# A helical minibinder for a fungal NAD(P)-binding domain protein

A tryptophan sits at one end of the binding site on the target, a fungal NAD(P)-binding domain-containing protein, next to a long hydrophobic stretch of helix and several loops. The binder is a 70-residue, three-helix design. All structures and binding effects here are computed rather than measured, and they could be mistaken.

Target: MAIHAYLSGSTGLVGSHILATLANTSGFSSITTFGRRAPPSPPTSATFTPLTNSDSSRWKDQLSSQLSRSSAGGAVFFSALGTTRAKAGGLEAQRKIDHDLPVSLATGLAADKHQERKVFVLISSAGASTSSLFPYSRMKGDTEAAVEALEGLAHVVILRPGLIVGTRRQEDSRPTEYVARCVANFMGKVLGNWGKDFWAQDAEVIARAAVSAGVRCAEGGVKERVWVLGQSDIVRLGRTEWGKKN

Starting binder: SDHFRRVRRLFRRAYRRARRAIRRAEREGTDESYRAARRAMRDLANLLARIALDAPSEGEVNAYFERLLE

Here is the predicted structure of the unmutated complex.
């Protein structure tokens, strides 16, 4: 059965690792990315299609076209979209990226009639809840709820990684770079050496868990329609079990 | 504010839990006690990250964190 991968947020920290993982994973018939610009280190595979449009409202239509052109089988959409309030310039601008756009893309996937099995894999965050005290976590919870409510998805996979991602692998400017720095400094201040040595969740491990879960759903190996992966599940799928299979 | 007081209460609870788990790990030295300390520290770090992600600027993050210690 053909399995087609679709990815938004490929220029972000987690999304770039998802793209790399997809490119190195056998079993995907195609890889399509959606972005304002092409990924900076694109796969060299002939099955890779970078779709670019600076108007993200057009991405849903681009997705629908790609789904109808692909051989019938499984479609797995990986959403790694996200920004901070500061980087977006406000809560409303942030919501367009972290909520509206992933929901639009999930809606487009859910509406497709050509693919036999449709899986949406959402990179959310630890503590996401529609009732969270924290606006960021409430917005992520709203996104989870909206995607879960869509009919036409065989599976919704929700990864809730810790919010401190990629601290020790800071190679470029990330939207959350100052967040990791401020938290690390304060942890060291209030917990001493223990706080100085705390870990940040590895973006590569998150990406491996997302791809592993997506493949398992596309192959019919998962009973749950909604599959939530916390930090321990992410480590299990992305590190422990990943090493055994690959 | 009421919101700040609720967040500070969450901070104090998470901080105390992390301190207790660290002391247990230092006393017992088992894999289980070490994992519990790491989990408690992670919970605290994630709480702090939620505050930082919602702040309008880096300077306001640091100011908020200092207020938690008052």
């Amino acid at each position: 059965m053909a399995i087609h991968a679709y990815l938004s947020g490929s220029t972000g920290l987690v999304g770039s690792h998802i793209l790399a993982t997809l490119a190195n994973t056998s079993g995907f018939s195609s890889i399509t990315t959606f972005g304002r610009r092409a990924p900076p280190s694109p796969p060299t595979s002939a099955t890779f299609t970078p779709l670019t449009n600076s108007d993200s409202s057009r991405w849903k239509d681009q997705l629908s076209s790609q789904l109808s052109r692909s051989s019938a089988g499984g479609a797995v959409f990986f959403s790694a979209l996200g920004t901070t309030r500061a980087k977006a310039g406000g809560l409303e601008a942030q919501r367009k990226i972290d909520h509206d756009l992933p929901v639009s893309l999930a809606t487009g996937l859910a509406a497709d009639k050509h693919q036999e099995r449709k899986v949406f894999v959402l990179i959310s965050s630890a503590g996401a809840s529609t009732s969270s005290l924290f606006p960021y976590s409430r917005m992520k919870g709203d996104t989870e709820a909206a995607v879960e409510a869509l009919e036409g998805l065989a599976h919704v996979v929700i990864l809730r990684p810790g919010l401190i991602v990629g601290t020790r692998r800071q190679e470029d400017s990330r939207p959350t770079e100052y967040v990791a720095r401020c938290v690390a400094n304060f942890m060291g201040k209030v917990l001493g050496n223990w706080g100085k040595d705390f870990w940040a969740q590895d973006a590569e491990v998150i990406a491996r868990a997302a791809v592993s879960a997506g493949v398992r759903c596309a192959e019919g190996g998962v009973k749950e329609r909604v599959w939530v992966l916390g930090q321990s599940d992410i480590v299990r799928l992305g590190r422990t079990e990943w090493g055994k299979k690959n | 504010s009421d919101h700040f007081r609720r967040v500070r209460r969450l901070f104090r609870r998470a901080y105390r839990r992390a301190r207790r788990a660290i002391r247990r790990a230092e006393r017992e030295g088992t894999d289980e006690s070490y994992r519990a300390a790491r989990r408690a520290m992670r919970d605290l770090a994630n709480l702090l990250a939620r505050i930082a992600l919602d702040a309008p600027s880096e300077g306001e993050v640091n100011a908020y964190f200092e207020r938690l210690l008052e």

Each step mutates the current lead, the best design so far. Residues numbered up to 70 are the binder's, and all higher numbers belong to the target.

1. The L69Q variant's affinity is estimated to be close to that of the starting design. On helix 3, leucine rests against the target's F186, K189 and V190. Glutamine keeps F186 and hydrogen-bonds to K189, apparently an even trade, so the lead keeps L69.

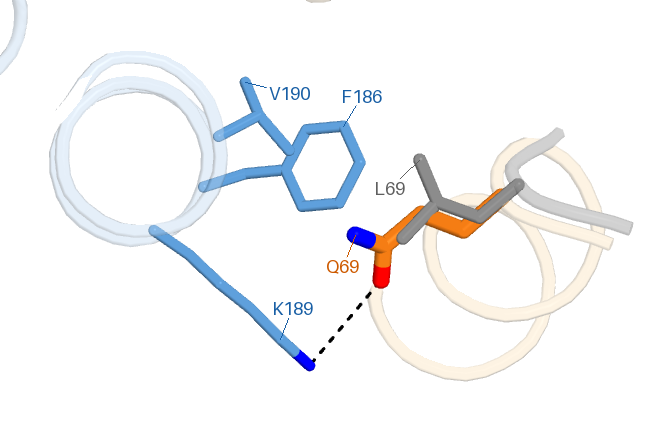
L69Q beside target F186, K189 and V190, with the old side chain gray, the new one orange and target residues blue. These views use one predicted model apiece and draw its polar contacts as dashes; the discussion ignores those that don't recur across predictions.

2. The way I read the prediction, I51M with D54T is a non-event for binding. On helix 2, I51 only grazes F134, but D54 lies against P135 and Y136 and hydrogen-bonds to R85 and Y136. Neither replacement holds a steady contact, and although binder R38 picks up F198, the contacts hardly explain the tolerance. Neither mutation is kept.

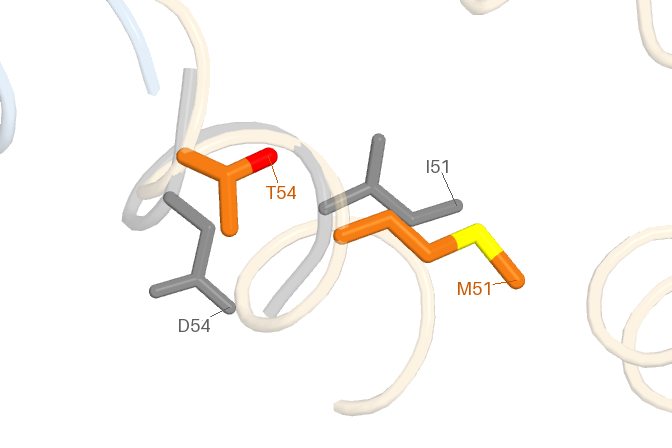
D54T and I51M, with the old binder laid onto the new pose and no target residue near enough to draw.

3. F11V with R38G is expected to leave binding as is. Valine on helix 1 no longer reaches F186, while position 38 on helix 2 is marginal either way. Binder Y15 loses its hydrogen bond to V190, but L68 now meets F186, perhaps compensating. The lead stands.

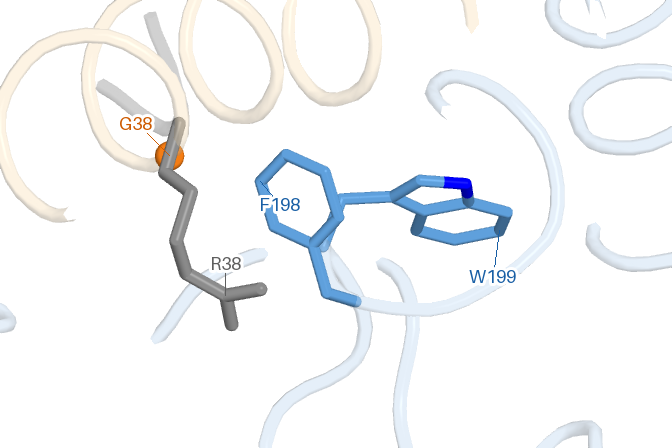
R38G near target F198 and W199.

4. L53E with E58D in the binder: predicted to be on par with the current lead. Glutamate at 53, on helix 2, keeps Y136 but gives up T84, L163 and V179. The shorter aspartate on helix 3 loses C182 and the R181 salt bridge, gaining a backbone hydrogen bond to Y178. The lost contacts seem replaceable, and the pair is set aside.

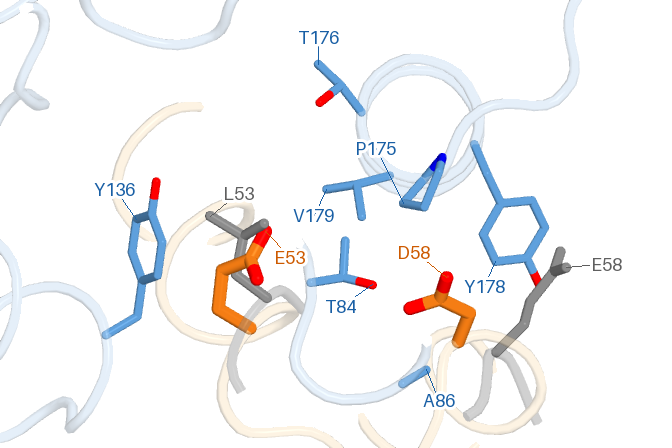
L53E and E58D among target residues including T84, Y136, Y178 and V179.

5. Against this target, the R50Q variant is modelled as a better binder than the current lead. The helix 2 arginine touches F134 and L163 and hydrogen-bonds to the backbone of A126. Glutamine keeps F134 and bonds to S137 instead. I suspect a shorter, neutral amide is easier to bury beside these hydrophobic residues than a charge. R50Q is carried forward.

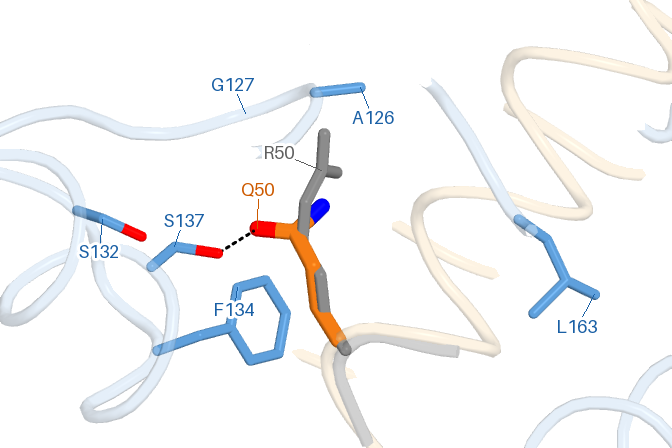
R50Q with target residues including A126, F134, S137 and L163.

6. In the V61L variant, the binder's predicted hold on the target is unchanged. Both side chains reach from helix 3 to Y178 and C182, so the extra carbon finds no new partner, though binder L44 gains L191 elsewhere. The lead retains valine.

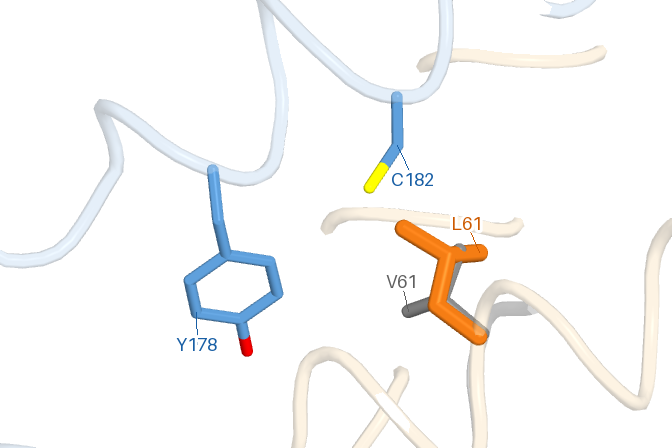
V61L beside target Y178 and C182.

7. With M41E and A55Y together, affinity is estimated to be higher than that of the current lead. Glutamate on helix 2 keeps methionine's contacts with L191, W194 and F198 but loses M187. In the loop, tyrosine makes the same backbone hydrogen bond to Y178 as alanine. Elsewhere, binder L44 gains L191 and P56 gains A86, so the benefit may be indirect. A charge is an odd fit for this greasy patch, and I cannot credit either mutation alone. Both join the lead.

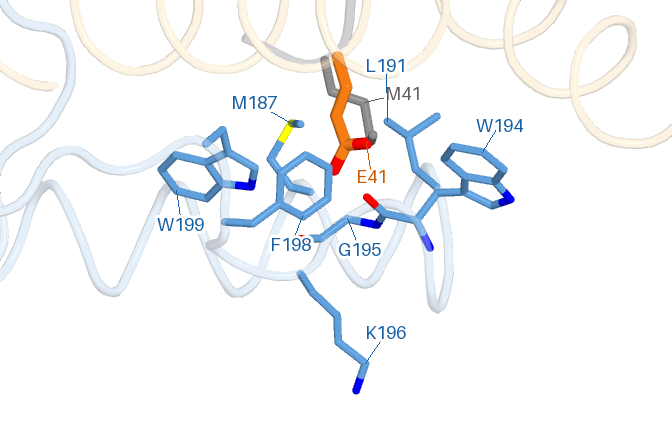
M41E among target residues including M187, L191, W194 and F198.

8. As I see it, D54Q with S57L is a large predicted loss for binding. Glutamine gives up aspartate's salt bridge to R85 and its hold on Y136, settling against F134 and P135 with a backbone hydrogen bond to R85. Loop position 57 only brushes Y178 either way. The lost charge is a tempting explanation, but D54T is tolerated in step 2, on an earlier lead without that salt bridge. The cost may depend on that context, on glutamine itself or on S57L. Both are dropped.

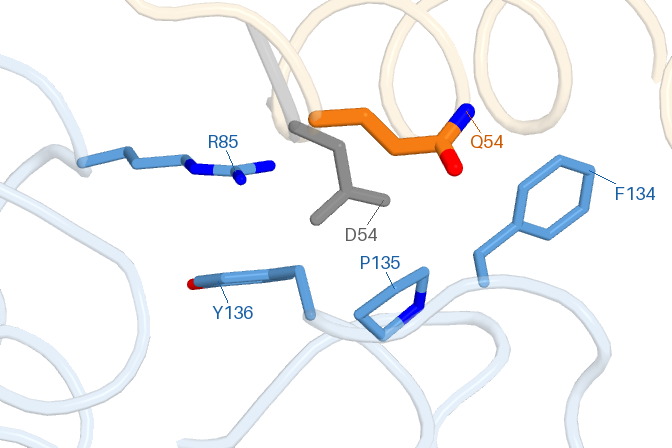
D54Q with target R85, F134, P135 and Y136.

9. H3V is expected to make no real difference to binding. Histidine near the start of helix 1 leans on L133, whereas valine finds no lasting partner, and binder E41 loses F198. This edge contact looks dispensable. The lead stays as it is.

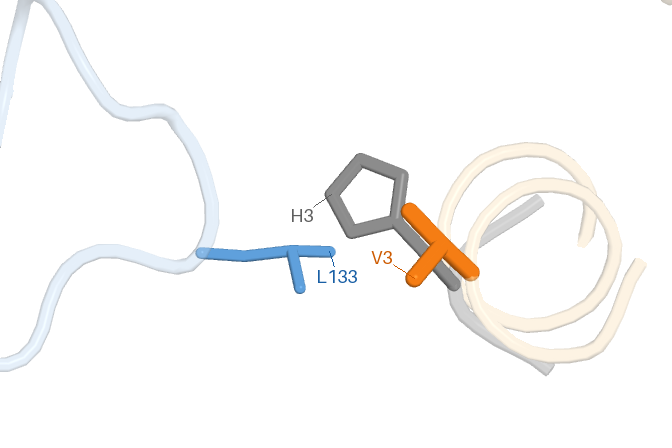
H3V near target L133.

10. A18L in the binder: predicted to bind far more poorly than the current lead. Both residues touch L191 from helix 1, but with leucine present, binder I22, E41 and L44 all lose it. Alanine probably leaves room for its neighbours to close around L191, while a larger side chain wedges them away. A18 stays.

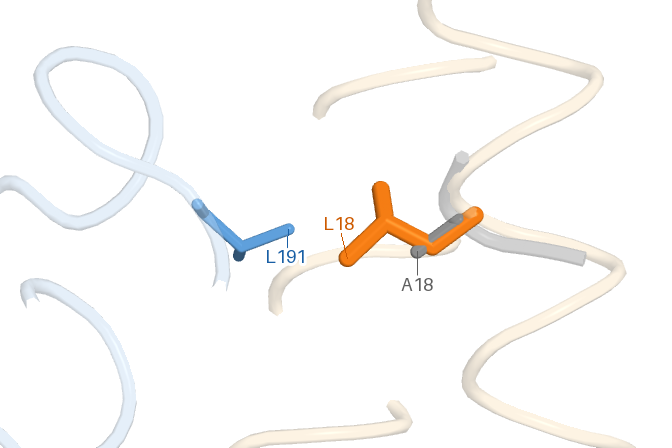
A18L beside target L191.

11. The I22D variant is computed to be as good a binder as the current lead. Isoleucine on helix 1 covers L191 and W194, while aspartate merely skims L191, and binder A25, E26 and Y34 lose interactions with W194. New helix 2 contacts may compensate: R38 with G195, R42 with F198 and A45 with W194. The mutation is not adopted.

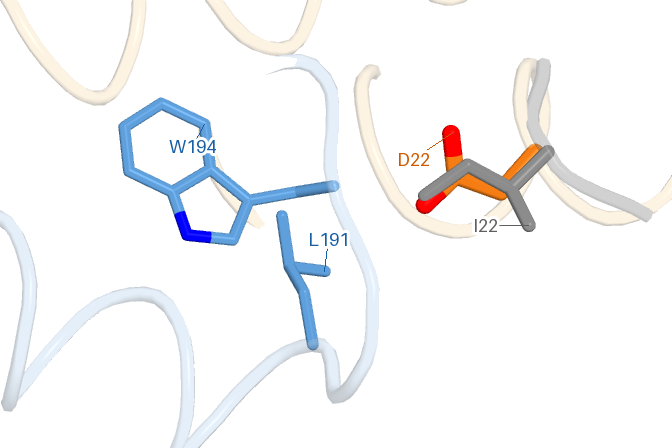
I22D with target L191 and W194.

12. In the A45V variant, the modelled grip on the target is about the same. Valine on helix 2 keeps M187 and exchanges W199 for L163 and F198. Binder A18, R38 and N46 lose contacts, which may cancel any benefit from the added bulk. The lead keeps alanine.

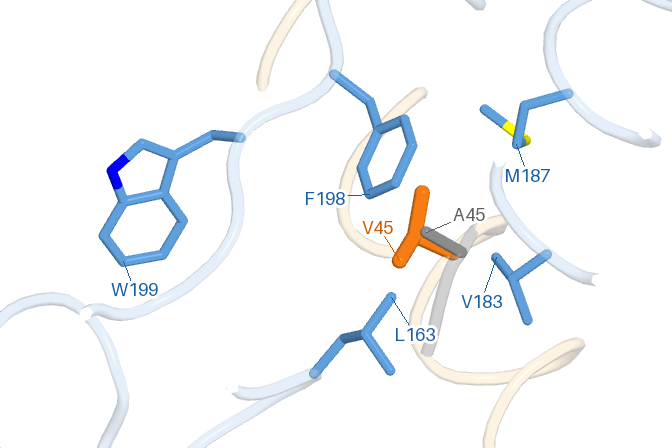
A45V among target residues including L163, M187, F198 and W199.

13. The L53A variant's affinity is estimated to exceed that of the current lead. Alanine retains Y136 and releases V179, while binder P56 gains R85, E41 loses F198 and E58 loses Y178. The contacts alone do not explain the gain. Leucine is also dispensable in step 4, so perhaps a small residue lets the end of helix 2 settle more comfortably. L53A enters the lead.

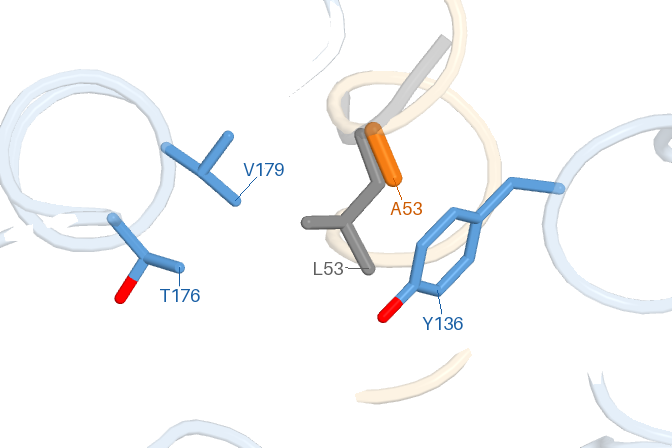
L53A with target Y136, T176 and V179.

14. To my eye, A52F is a heavy loss for predicted binding. Alanine on helix 2 sits against V179, which the much larger ring scarcely touches. Binder F65 loses C182, and the distant Y15 loses its hydrogen bond to V190, suggesting that the ring does not fit and shifts the binder. A52 stays.

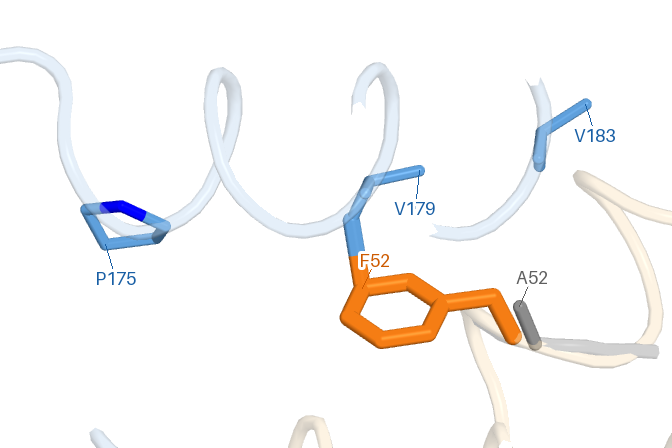
A52F near target P175, V179 and V183.

15. F65D is expected to weaken binding severely. The helix 3 phenylalanine spans C182, V183 and F186, while aspartate reaches only F186, and binder Y55 loses its backbone bond to Y178. A short, charged group presumably covers this hydrophobic face poorly and is costly to strip of water. The lead keeps F65.

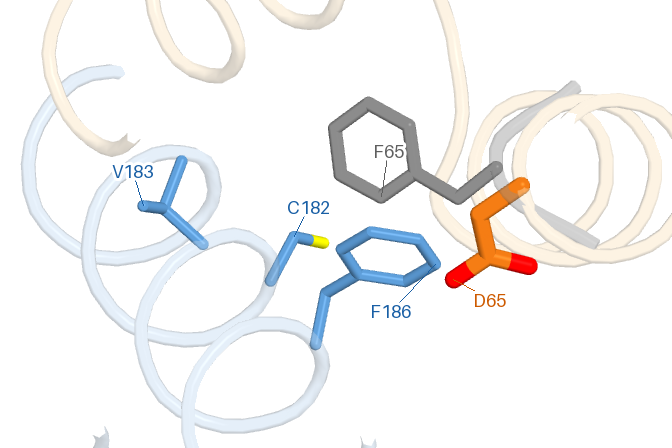
F65D against target C182, V183 and F186.

16. R6W with L10M in the binder: predicted to bind much less well than the current lead. On helix 1, tryptophan touches L133 just as arginine does, and methionine engages F134 where leucine only grazes that loop. Binder V7 loses L133. These modest changes do not explain so large a drop or show which mutation is responsible. Neither is kept.

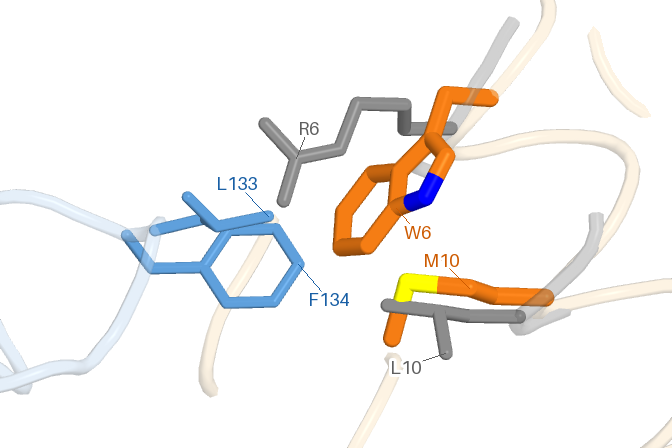
R6W and L10M beside target L133 and F134.

The best design is the lead from step 13, carrying M41E, R50Q, L53A and A55Y. It is predicted to bind far better than the start, with a confidently modelled interface.

Final binder: SDHFRRVRRLFRRAYRRARRAIRRAEREGTDESYRAARRAERDLANLLAQIAADYPSEGEVNAYFERLLE

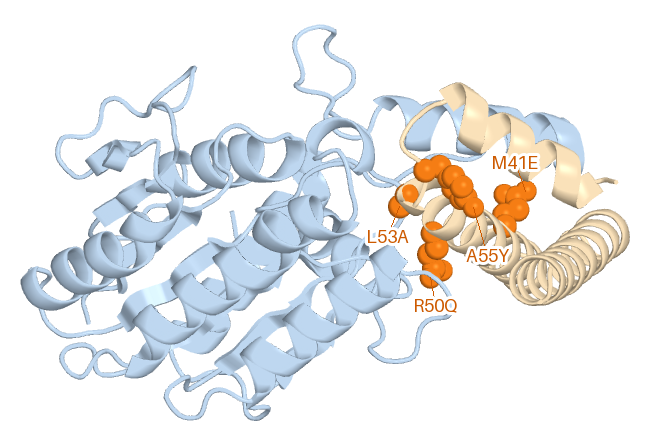
The final complex, with the target pale blue, the binder pale orange and side chains that differ from the start as orange spheres.

The predictions favor a binder that covers the target's helical face, from V179 to W194, with hydrophobic side chains of the appropriate size. That means an aromatic F65 over C182, V183 and F186, and small residues at 18 and 52, opposite L191 and V179. Binder L44 and L48 also line this face, though neither is tested. Beside the target's F134 to S137 segment, they favor a neutral hydrogen-bonding glutamine at 50 and alanine at 53. E41 and Y55 are supported only as a pair, and keeping D54 near R85 is prudent. Positions 3, 22, 45, 61 and 69 tolerate the replacements tried. The things to avoid are bulk at 18 or 52, a short acidic residue at 65, and the pairs D54Q with S57L and R6W with L10M.